Mutating a nanobody against a DUF4262 domain-containing protein

The binder in this walk-through covers a face of the target built mainly from a helical stretch, the loop that follows it, and a second loop further along the chain. The target is a DUF4262 domain-containing protein, and the binder is a nanobody, a single antibody domain that reaches its target mostly through three loops, CDR1, CDR2 and CDR3. Every structure and every binding outcome described here was computed by a model; none was measured. Residues are numbered sequentially along each chain.

Target sequence: MRDIDDFLRRQDQIIDTTGWAVTHVLPTDDDPDTTAPFAYTVGLTAHDYPELIAAGLPPEVAHSLLNDLARRVYDKAERFAHGQSISDLIAGYDAVIIDGPPTDELLPAMAINRYGRDQIRLQQMVRPDQKGRFPWDNGYSFDPHAQPLIAQL
Starting nanobody sequence: QVQLAESGGGLVQAGGSLRLSCAASGRTSGILSMGWFRQAPGKERDFVAGISLYTGSTYYADSVKGRFTITRDNYKNTLYLQMDSLKPEDTAVYYCKGVFSVGPDFEEEDVWGQGTLVTVSS

Folding the sequences together gives this model.
């Protein structure tokens, strides 16, 4: 109870200072072994932009990549389209942005709590496999359950 | 490509202070941690201080604990090393290092700056 209140207060301070914060959702012992970790921004909704989300990435990588994308949106006024490839995020590879709603697997609870469910939109940064294919492509070599998606292309 | 540029080195008397800076430019996406290393004449490059950009945790070599402080300015993508109570043994070329994730498996790649010389006279 007290730890949650301290977390929310610090998140508010970060959002007030920088414009967004990154929240991490890590699997617990109670979760199925195949549960993917994910991370998402809280704060971009206040600036008329979807929150950014990434799934199935190591937490430190997700933190780095989401902050990079959020900074492009917030500081540089960049906007990403559904299906847009991003070639300067993952060295040597394209990532793809997809738009979609929150799902049961990818639920941005802190953003919903702050802004209300009706205000939340998401953009997901989707990583490729080592041959540059995506989960919706035939021959995608990574486990598709390791990167749950908010939408399909 | 990412580039790291150190500055702030120079000559200082023992007991004095210096502040080193490391500016990151170019493609900075995927950065995971940054740190400072140093190389004295005829020695290998030794770890000095590091910071995780994910946790914000800082790490120091035993020889510099309590005297050196690593910090980062998120807005400027700049890493700092505040060096206090300097000793002649701290004389070295100081290098900035960044660790970046690369590829879809997020392997790590190291990037180094050019170095900045710190000379501590007795």
């Amino acid at each position: 109870m007290r730890d949650i209140d301290d977390f929310l207060r610090r998140q508010d301070q970060i959002i007030d200072t920088t414009g967004w914060a990154v929240t991490h959702v890590l699997p617990t012992d109670d979760d199925p072994d195949t549960t993917a970790p994910f991370a998402y921004t809280v704060g971009l909704t206040a600036h008329d932009y979807p929150e950014l989300i990434a799934a199935g990435l190591p937490p430190e990588v997700a933190h780095s990549l989401l902050n990079d994308l959020a900074r492009r949106v917030y500081d540089k006024a960049e906007r990403f389209a559904h299906g847009q490839s991003i070639s300067d995020l993952i060295a040597g590879y394209d990532a793809v942005i997809i738009d979609g709603p929150p799902t049961d697997e990818l639920l941005p609870a802190m953003a919903i709590n702050r802004y209300g469910r009706d205000q939340i939109r998401l953009q997901q940064m989707v990583r490729p496999d080592q041959k540059g294919r995506f989960p919706w492509d035939n021959g995608y070599s990574f486990d598709p359950h390791a990167q749950p998606l908010i939408a399909q292309l | 490509q990412v580039q790291l540029a150190e500055s702030g080195g120079g000559l200082v008397q023992a007991g004095g202070s210096l502040r080193l800076s490391c500016a990151a430019s170019g493609r900075t996406s995927g950065i995971l941690s940054m740190g400072w290393f140093r190389q004295a004449p005829g020695k290998e490059r030794d770890f000095v201080a590091g910071i995780s950009l994910y946790t914000g945790s800082t790490y120091y070599a035993d020889s510099v604990k309590g005297r050196f402080t690593i910090t980062r300015d998120n807005y400027k993508n700049t890493l700092y090393l505040q060096m206090d109570s300097l000793k002649p043994e701290d004389t070295a070329v100081y290098y900035c290092k960044g660790v970046f994730s690369v590829g879809p498996d997020f392997e790590e790649e190291d990037v180094w700056g050019q170095g900045t010389l710190v000379t501590v006279s007795s």

Three patches of the target matter. The helical patch includes Glu60, Val61, Ser64 and Leu65, and CDR1's Leu32 and CDR2's Tyr54 lay against it at the start. The loop from Ser87 to Tyr93 ran beside CDR1's Arg27 and Ser29. The last patch, around Arg127, Gln130 and Phe142, met Pro104 and Asp105 of CDR3, while CDR3's Phe106 sat between patches, against Val61, Ile90 and Arg127 among others. In each round, mutations were made to the best design so far, called the working design.

1. The first round put leucine in place of Gly30 in CDR1 and glycine in place of Thr55 in CDR2. The pair was predicted to weaken binding greatly, so the starting design remained the working design. Gly30 had made a backbone hydrogen bond to the target's Ser64, while Thr55 had no steady contact. The model found no reliable placement for the variant, so its contacts cannot be compared. A bulky side chain where glycine had none may have been hard to fit, but the two mutations were not separated.

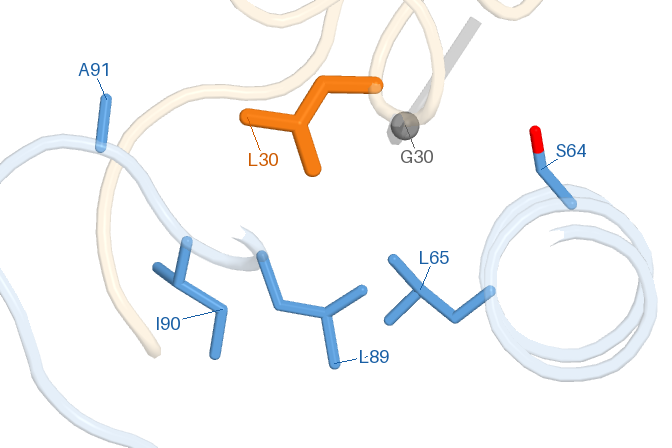
Close-up of leucine in place of Gly30, with the old residue gray, the new one orange, and the target's Ser64, Leu65, Leu89, Ile90 and Ala91 blue. Only one of the repeated predictions is pictured each time, with dashes for its possible hydrogen bonds; the text counts only contacts that most of the models share.

2. Three mutations came together: leucine in place of Arg27, tryptophan in place of Pro104, and asparagine in place of Asp105. The calculation favored the set, which became the working design. Arg27 had used its side chain to hydrogen-bond to the backbone of the target's Ser87; Leu27 gave that up and lay against Asp88, Leu89 and Ala91. Trp104 rested on Tyr93, Gln130 and Phe142 and kept the backbone hydrogen bond to Arg127. Asp105's hydrogen bond to Gln130 disappeared, and Asn105 only grazed Arg127. The added nonpolar and aromatic surface may have outweighed the lost polar contacts, though no single mutation can take the credit.

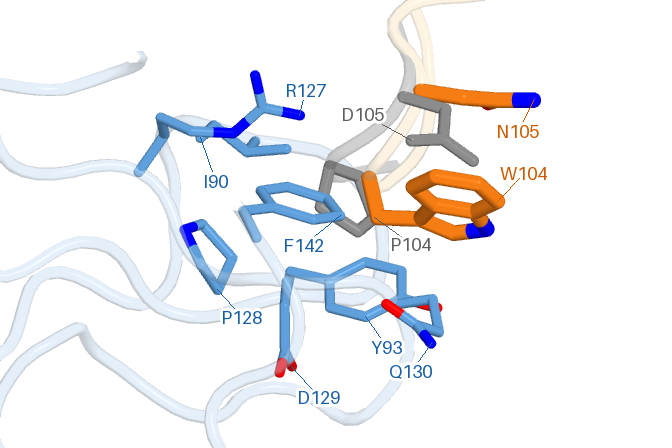
Close-up of tryptophan in place of Pro104 and asparagine in place of Asp105, with the target's Ile90, Tyr93, Arg127, Pro128, Asp129, Gln130 and Phe142.

3. Next came a single mutation in CDR3, tyrosine in place of Phe100. It was predicted to weaken binding, and the working design was kept. Neither side chain had a steady contact with the target. Nearby, the backbone hydrogen bond to Ser64 passed from Gly30 to Ser29, and Ser101 lost its contact with Val61. These small shifts do not clearly explain the result.

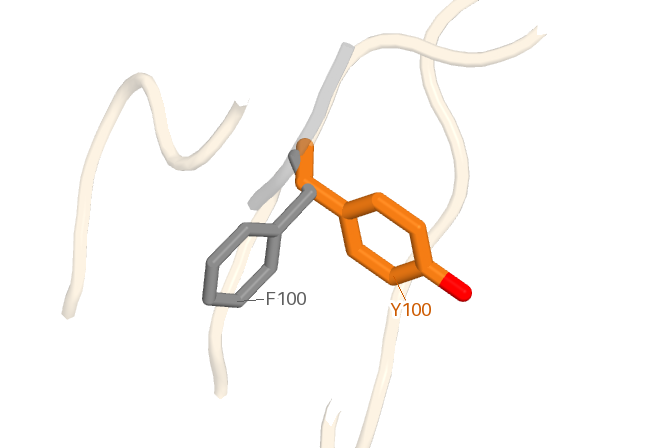
Close-up of tyrosine in place of Phe100, with no target residue close enough to be drawn.

4. This round paired tryptophan in place of Leu27 with serine in place of Tyr54. The calculation strongly disfavored the pair, and the working design stood. Tyr54 had lain against the target's His24, Pro59, Glu60 and His63. In the variant the whole nanobody sat differently: Trp27 had no steady contact, and Ser54 came only lightly near Ile14, Val22 and His63. Serine is probably too small to replace tyrosine's broad contact, but the round does not isolate either mutation.

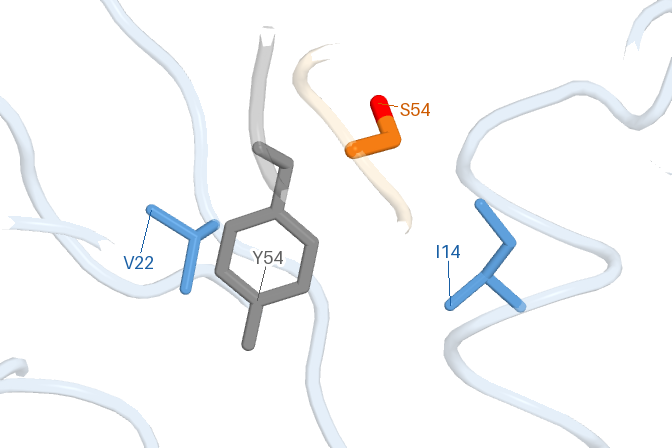
Close-up of serine in place of Tyr54, with the old binder laid onto the new pose and the target's Ile14 and Val22 drawn.

5. Two neighbors in CDR3 changed together, serine in place of Gly103 and leucine in place of Trp104. Binding was predicted to be far weaker, and neither mutation was carried forward. Gly103 had shared a backbone-to-backbone hydrogen bond with the target's Ala91, and Trp104 had covered Tyr93, Gln130 and Phe142. No dependable placement emerged for the variant. Leucine lacks the aromatic ring that tryptophan offered to Tyr93 and Phe142, which may have contributed.

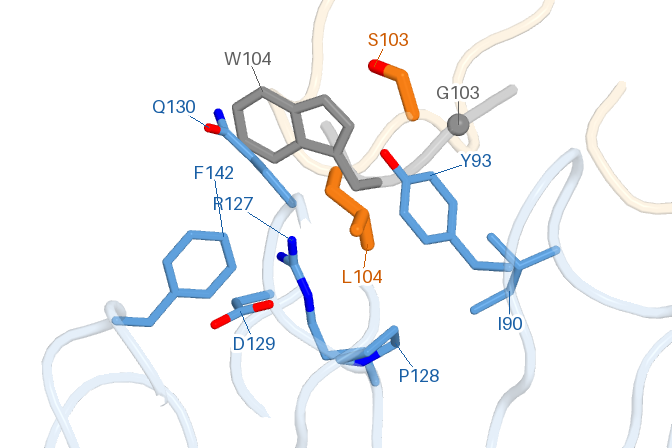
Close-up of leucine in place of Trp104 and serine in place of Gly103, with the target's Ile90, Tyr93, Arg127, Pro128, Asp129, Gln130 and Phe142.

6. Here glutamate took the place of both Ile31 and Leu53, and arginine the place of Asn105. The calculation disfavored this trio by a wide margin, leaving the working design unchanged. Ile31 had made a backbone hydrogen bond to Ser64, Leu53 had brushed His63, and Asn105 had brushed Arg127. The model could not place the variant with confidence. One possible contributor is that Arg105 would bring a second positive charge near the target's Arg127.

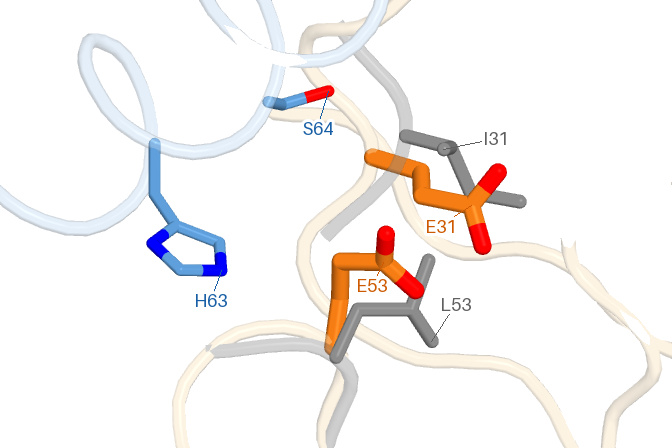
Close-up of glutamate in place of Ile31 and of Leu53, with the variant laid onto the earlier design's pose and the target's His63 and Ser64 drawn.

7. Alanine in place of Ser101 was the only mutation of this round. It was predicted to strengthen binding and joined the working design. Ala101 held the same contact with the target's Val61 that Ser101 had made. Elsewhere, Phe106 gained contact with Leu65, and the binder's Glu108 no longer sat close to the like-charged Glu60. Alanine, being less polar than serine, probably suits a valine neighbor better.

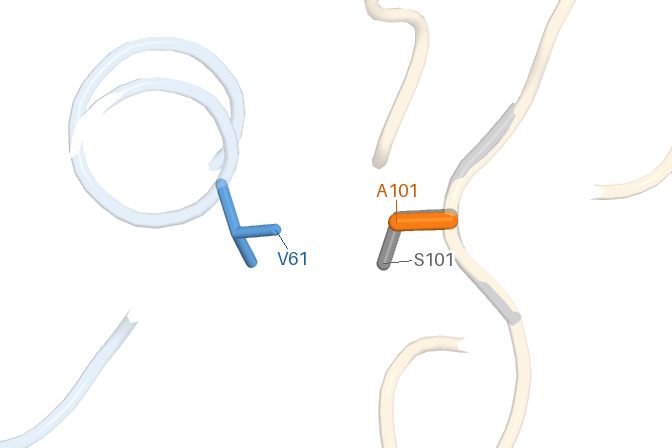
Close-up of alanine in place of Ser101, with the target's Val61.

8. Isoleucine in place of Leu32 was tried with lysine in place of Gly103. The pair was predicted to bind much more weakly, and the working design did not change. Leu32 had rested on Glu60 and Val61, while Gly103 lay near Ile90, Ala91 and Tyr93. Again there was no trustworthy placement to compare. A long, charged lysine is a doubtful match for those largely nonpolar neighbors, though the isoleucine may also have mattered.

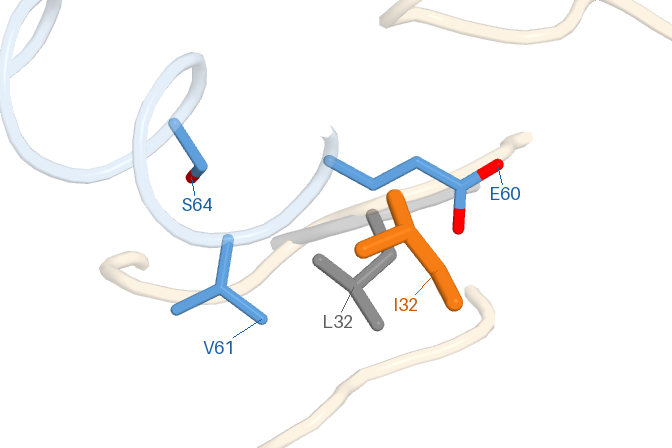
Close-up of isoleucine in place of Leu32, with the target's Glu60, Val61 and Ser64.

9. Two CDR1 neighbors were changed, valine in place of Ile31 and isoleucine in place of Leu32. The calculation came out heavily against them, and both were dropped. Val31 kept the backbone hydrogen bond to Ser64, but Ile32 held only Glu60 and lost Val61. Ser29's side chain moved its hydrogen bond from the backbone of Leu89 to that of Ala91, and Gly30 lost its backbone bond to Ser64. The loss of nonpolar contact with Val61 may be part of the reason.

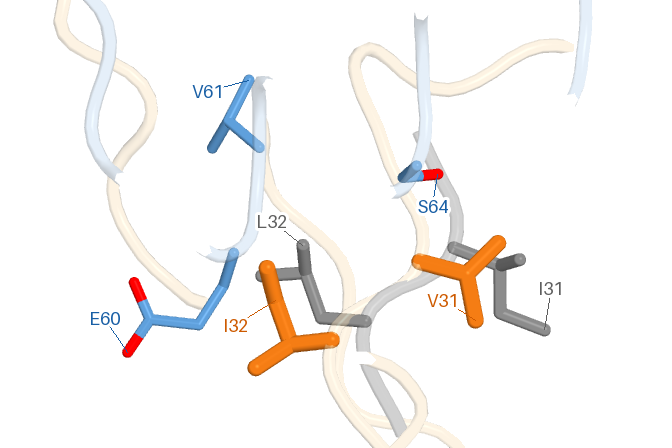
Close-up of isoleucine in place of Leu32 and valine in place of Ile31, with the target's Glu60, Val61 and Ser64.

10. This round combined leucine in place of Ser29 with methionine in place of Phe106. Predicted binding fell sharply, and the working design was retained. Ser29's side chain had hydrogen-bonded to the backbone of Leu89; Phe106 had lain against Leu57, Val61, Leu65, Ile90 and Arg127. The variant had no reliable placement. Leucine's side chain cannot form a hydrogen bond, which could account for some of the loss, but methionine changed a central contact at the same time.

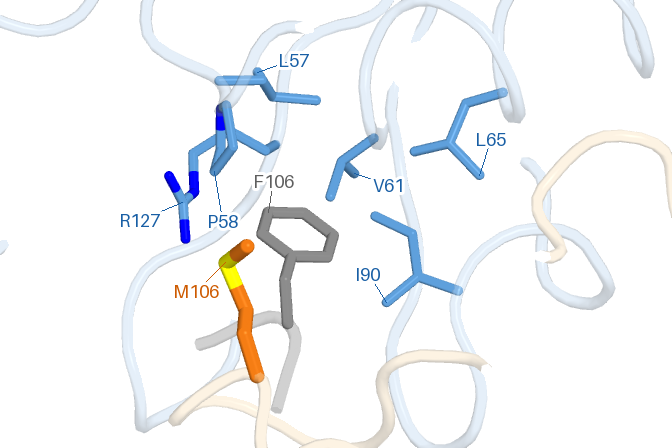
Close-up of methionine in place of Phe106, with the variant laid onto the earlier design's pose and the target's Leu57, Pro58, Val61, Leu65, Ile90 and Arg127 drawn.

11. Methionine in place of Tyr54 was tested alone. It was strongly disfavored by the calculation, so Tyr54 stayed. Met54 still touched His24, Pro59, Glu60 and His63, just as tyrosine had. In CDR1, Ser29's hydrogen bond shifted from the backbone of Leu89 to that of Ala91, and Gly30's bond to Ser64 was lost. Methionine has neither an aromatic ring nor a hydroxyl group, and this patch may need one or both.

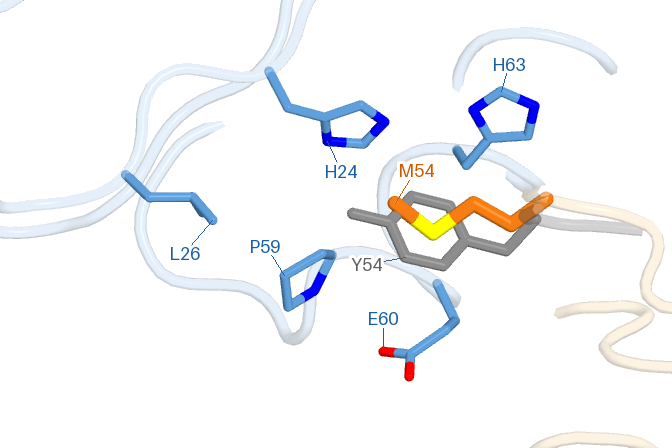
Close-up of methionine in place of Tyr54, with the target's His24, Leu26, Pro59, Glu60 and His63.

12. Another single mutation followed, lysine in place of Leu32. It was predicted to weaken binding severely and was not kept. Lys32 remained against Glu60 but lost Val61, and Ala101 lost Val61 too. Leu27 gained contact with Leu89. Opposite charges should make lysine welcome beside Glu60, yet that apparently did not make up for the lost nonpolar contact.

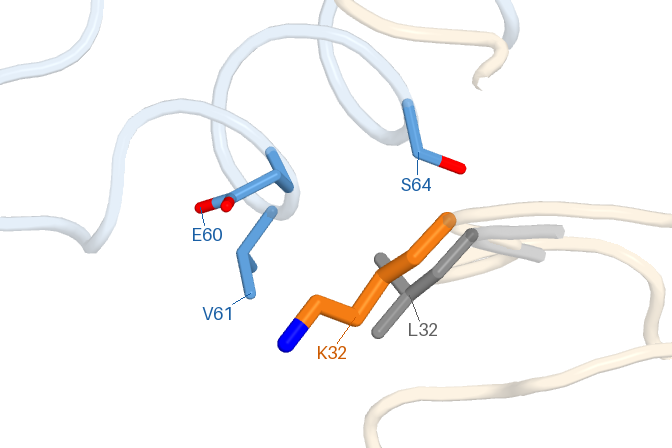
Close-up of lysine in place of Leu32, with the target's Glu60, Val61 and Ser64.

13. Isoleucine in place of Leu32 returned, now with proline in place of Trp104. The calculation turned firmly against the pair, and the working design held. Ile32 kept both Glu60 and Val61. Pro104 touched Tyr93, Pro128, Asp129, Gln130 and Phe142 and preserved the backbone hydrogen bond to Arg127, while Val102 lost Ala91. The contacts at the mutated positions therefore do not show a clear cause; proline's lack of an aromatic ring is one possibility.

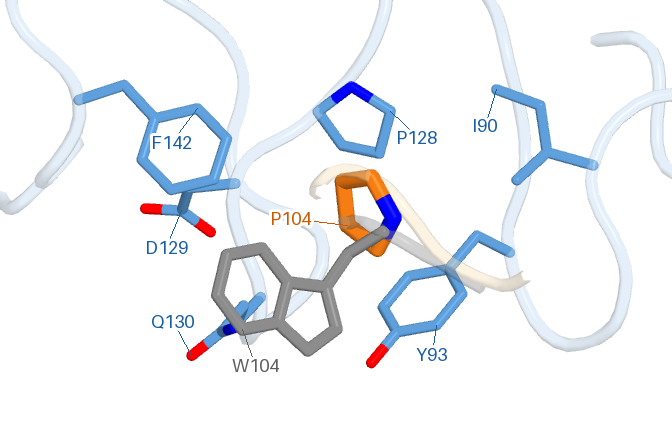
Close-up of proline in place of Trp104, with the target's Ile90, Tyr93, Pro128, Asp129, Gln130 and Phe142.

14. The same proline in place of Trp104 was then joined by aspartate in place of Ile31. Much weaker binding was predicted, and neither mutation entered the working design. Asp31 kept the backbone hydrogen bond to Ser64, and Pro104 made the same contacts as in the previous round. Around them, Ser29 lost its bond to the backbone of Leu89, Ala101 lost Val61, and Val102 lost Ala91, though Asn105 gained Phe142. Losing tryptophan's ring may again have mattered, but the aspartate cannot be ruled out.

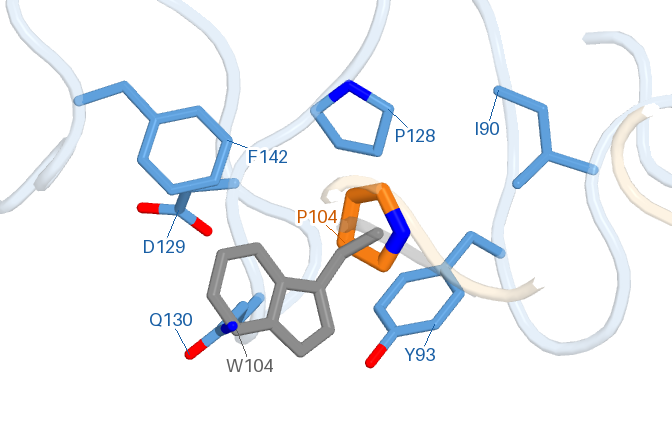
Close-up of proline in place of Trp104, in the variant that also carries aspartate in place of Ile31, with the target's Ile90, Tyr93, Pro128, Asp129, Gln130 and Phe142.

15. Three mutations were combined: leucine in place of Ile31, proline in place of Ala101, and leucine in place of Phe106. The set was predicted to weaken binding by a large amount, and the working design went on unaltered. Leu31 kept its backbone bond to Ser64, and Pro101 still met Val61. Leu106, however, touched only Pro58, giving up Phe106's contacts with Leu57, Val61, Leu65, Ile90 and Arg127. The smaller, non-aromatic side chain is a likely contributor, though not an isolated one.

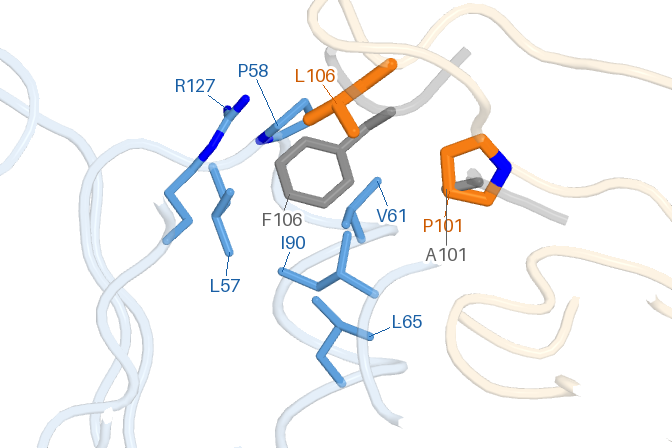
Close-up of leucine in place of Phe106 and proline in place of Ala101, with the target's Leu57, Pro58, Val61, Leu65, Ile90 and Arg127.

16. Phenylalanine in place of Leu27 was paired with tyrosine in place of Phe100. The calculation favored the pair, which became the new working design. Leu27 had lain against Asp88 and Ala91; Phe27 covered those and also Leu89 and Ile90. Tyr100 again had no steady contact. Ser29 gained a side-chain hydrogen bond to Asp68, and Asn74 a backbone one to Arg71, while Gly30 lost its bond to Ser64. The larger, aromatic Phe27 probably helped, since Tyr100 alone had been disfavored in an earlier working design, but the two were not separated here.

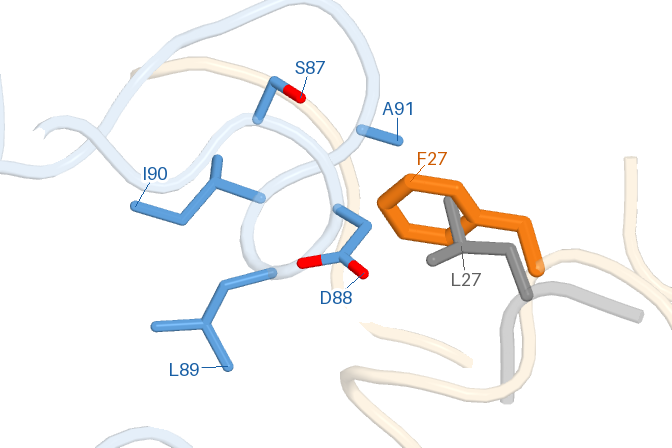
Close-up of phenylalanine in place of Leu27, with the target's Ser87, Asp88, Leu89, Ile90 and Ala91.

17. Isoleucine in place of Phe106 was tried by itself. Predicted binding dropped steeply, and Phe106 was kept. Phe106 had rested against Leu57, Val61, Leu65, Ile90 and Arg127; with isoleucine the model reached no dependable placement. Isoleucine is nonpolar too, so the missing aromatic ring, or simply the smaller size, may be what counted.

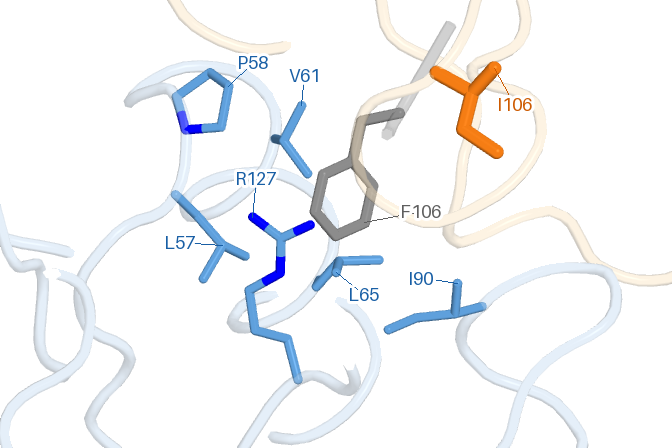
Close-up of isoleucine in place of Phe106, with the variant laid onto the earlier design's pose and the target's Leu57, Pro58, Val61, Leu65, Ile90 and Arg127 drawn.

18. The last round put leucine back in place of Phe27 and valine in place of Gly103. This pair was strongly disfavored by the calculation, and the working design was unchanged. Phe27 had covered Asp88, Leu89, Ile90 and Ala91, and Gly103 had shared its backbone-to-backbone hydrogen bond with Ala91. The variant could not be placed reliably. Earlier working designs had carried Leu27 without this trouble, so the bulkier residue at 103 is the likelier cause, though this is only an inference.

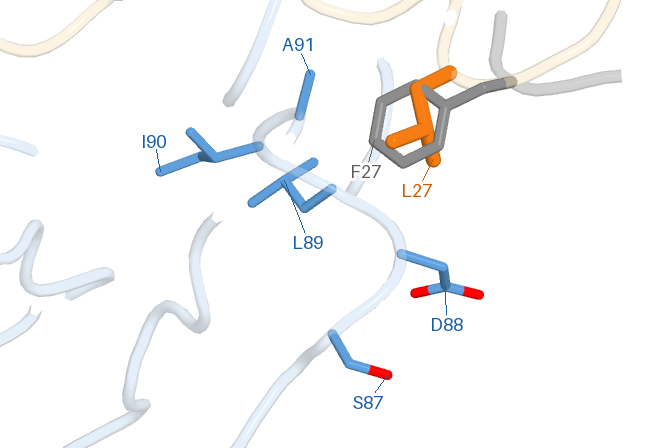
Close-up of leucine in place of Phe27, with the target's Ser87, Asp88, Leu89, Ile90 and Ala91.

The best design overall was therefore the one from round 16, with Phe27, Tyr100, Ala101, Trp104 and Asn105 in place of the starting residues. It is predicted to bind far more strongly than the starting design.

Final nanobody sequence: QVQLAESGGGLVQAGGSLRLSCAASGFTSGILSMGWFRQAPGKERDFVAGISLYTGSTYYADSVKGRFTITRDNYKNTLYLQMDSLKPEDTAVYYCKGVYAVGWNFEEEDVWGQGTLVTVSS

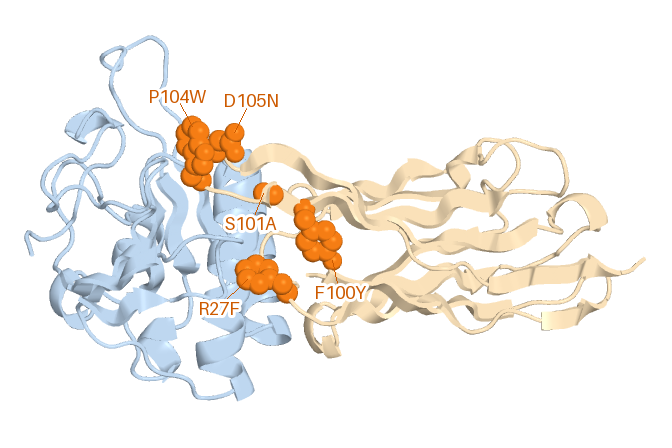
The whole final complex, with the target pale blue, the binder pale orange, and the side chains that differ from the start shown as orange spheres.

What the predictions favor is a binder that meets this target with aromatic and nonpolar side chains at a few fixed positions. The clearest evidence comes from mutations tested alone. Position 106 favors phenylalanine against Val61, Leu65 and Ile90, and isoleucine did not replace it. Position 54 favors tyrosine beside Pro59, Glu60 and His63; methionine fell far short even with the same neighbors. Position 32 favors leucine over lysine, despite the nearby Glu60, and isoleucine never did well there, though always in company. Position 101 favors small, nonpolar alanine against Val61.

Other lessons are less certain because mutations came together. Position 104 seems to want tryptophan near Tyr93 and Phe142, and position 27 phenylalanine along the loop from Asp88 to Ala91. Gly103 is best left alone, since every variant with a side chain there was strongly disfavored, always alongside another mutation. The same caution applies to Gly30, Ser29 and Ile31. Tyr100 touches nothing on the target, and its value remains unclear. Above all, the predictions advise against trading the aromatic residues at 54, 104 and 106 for smaller or more flexible ones, and against counting a preserved contact as proof of a preserved fit.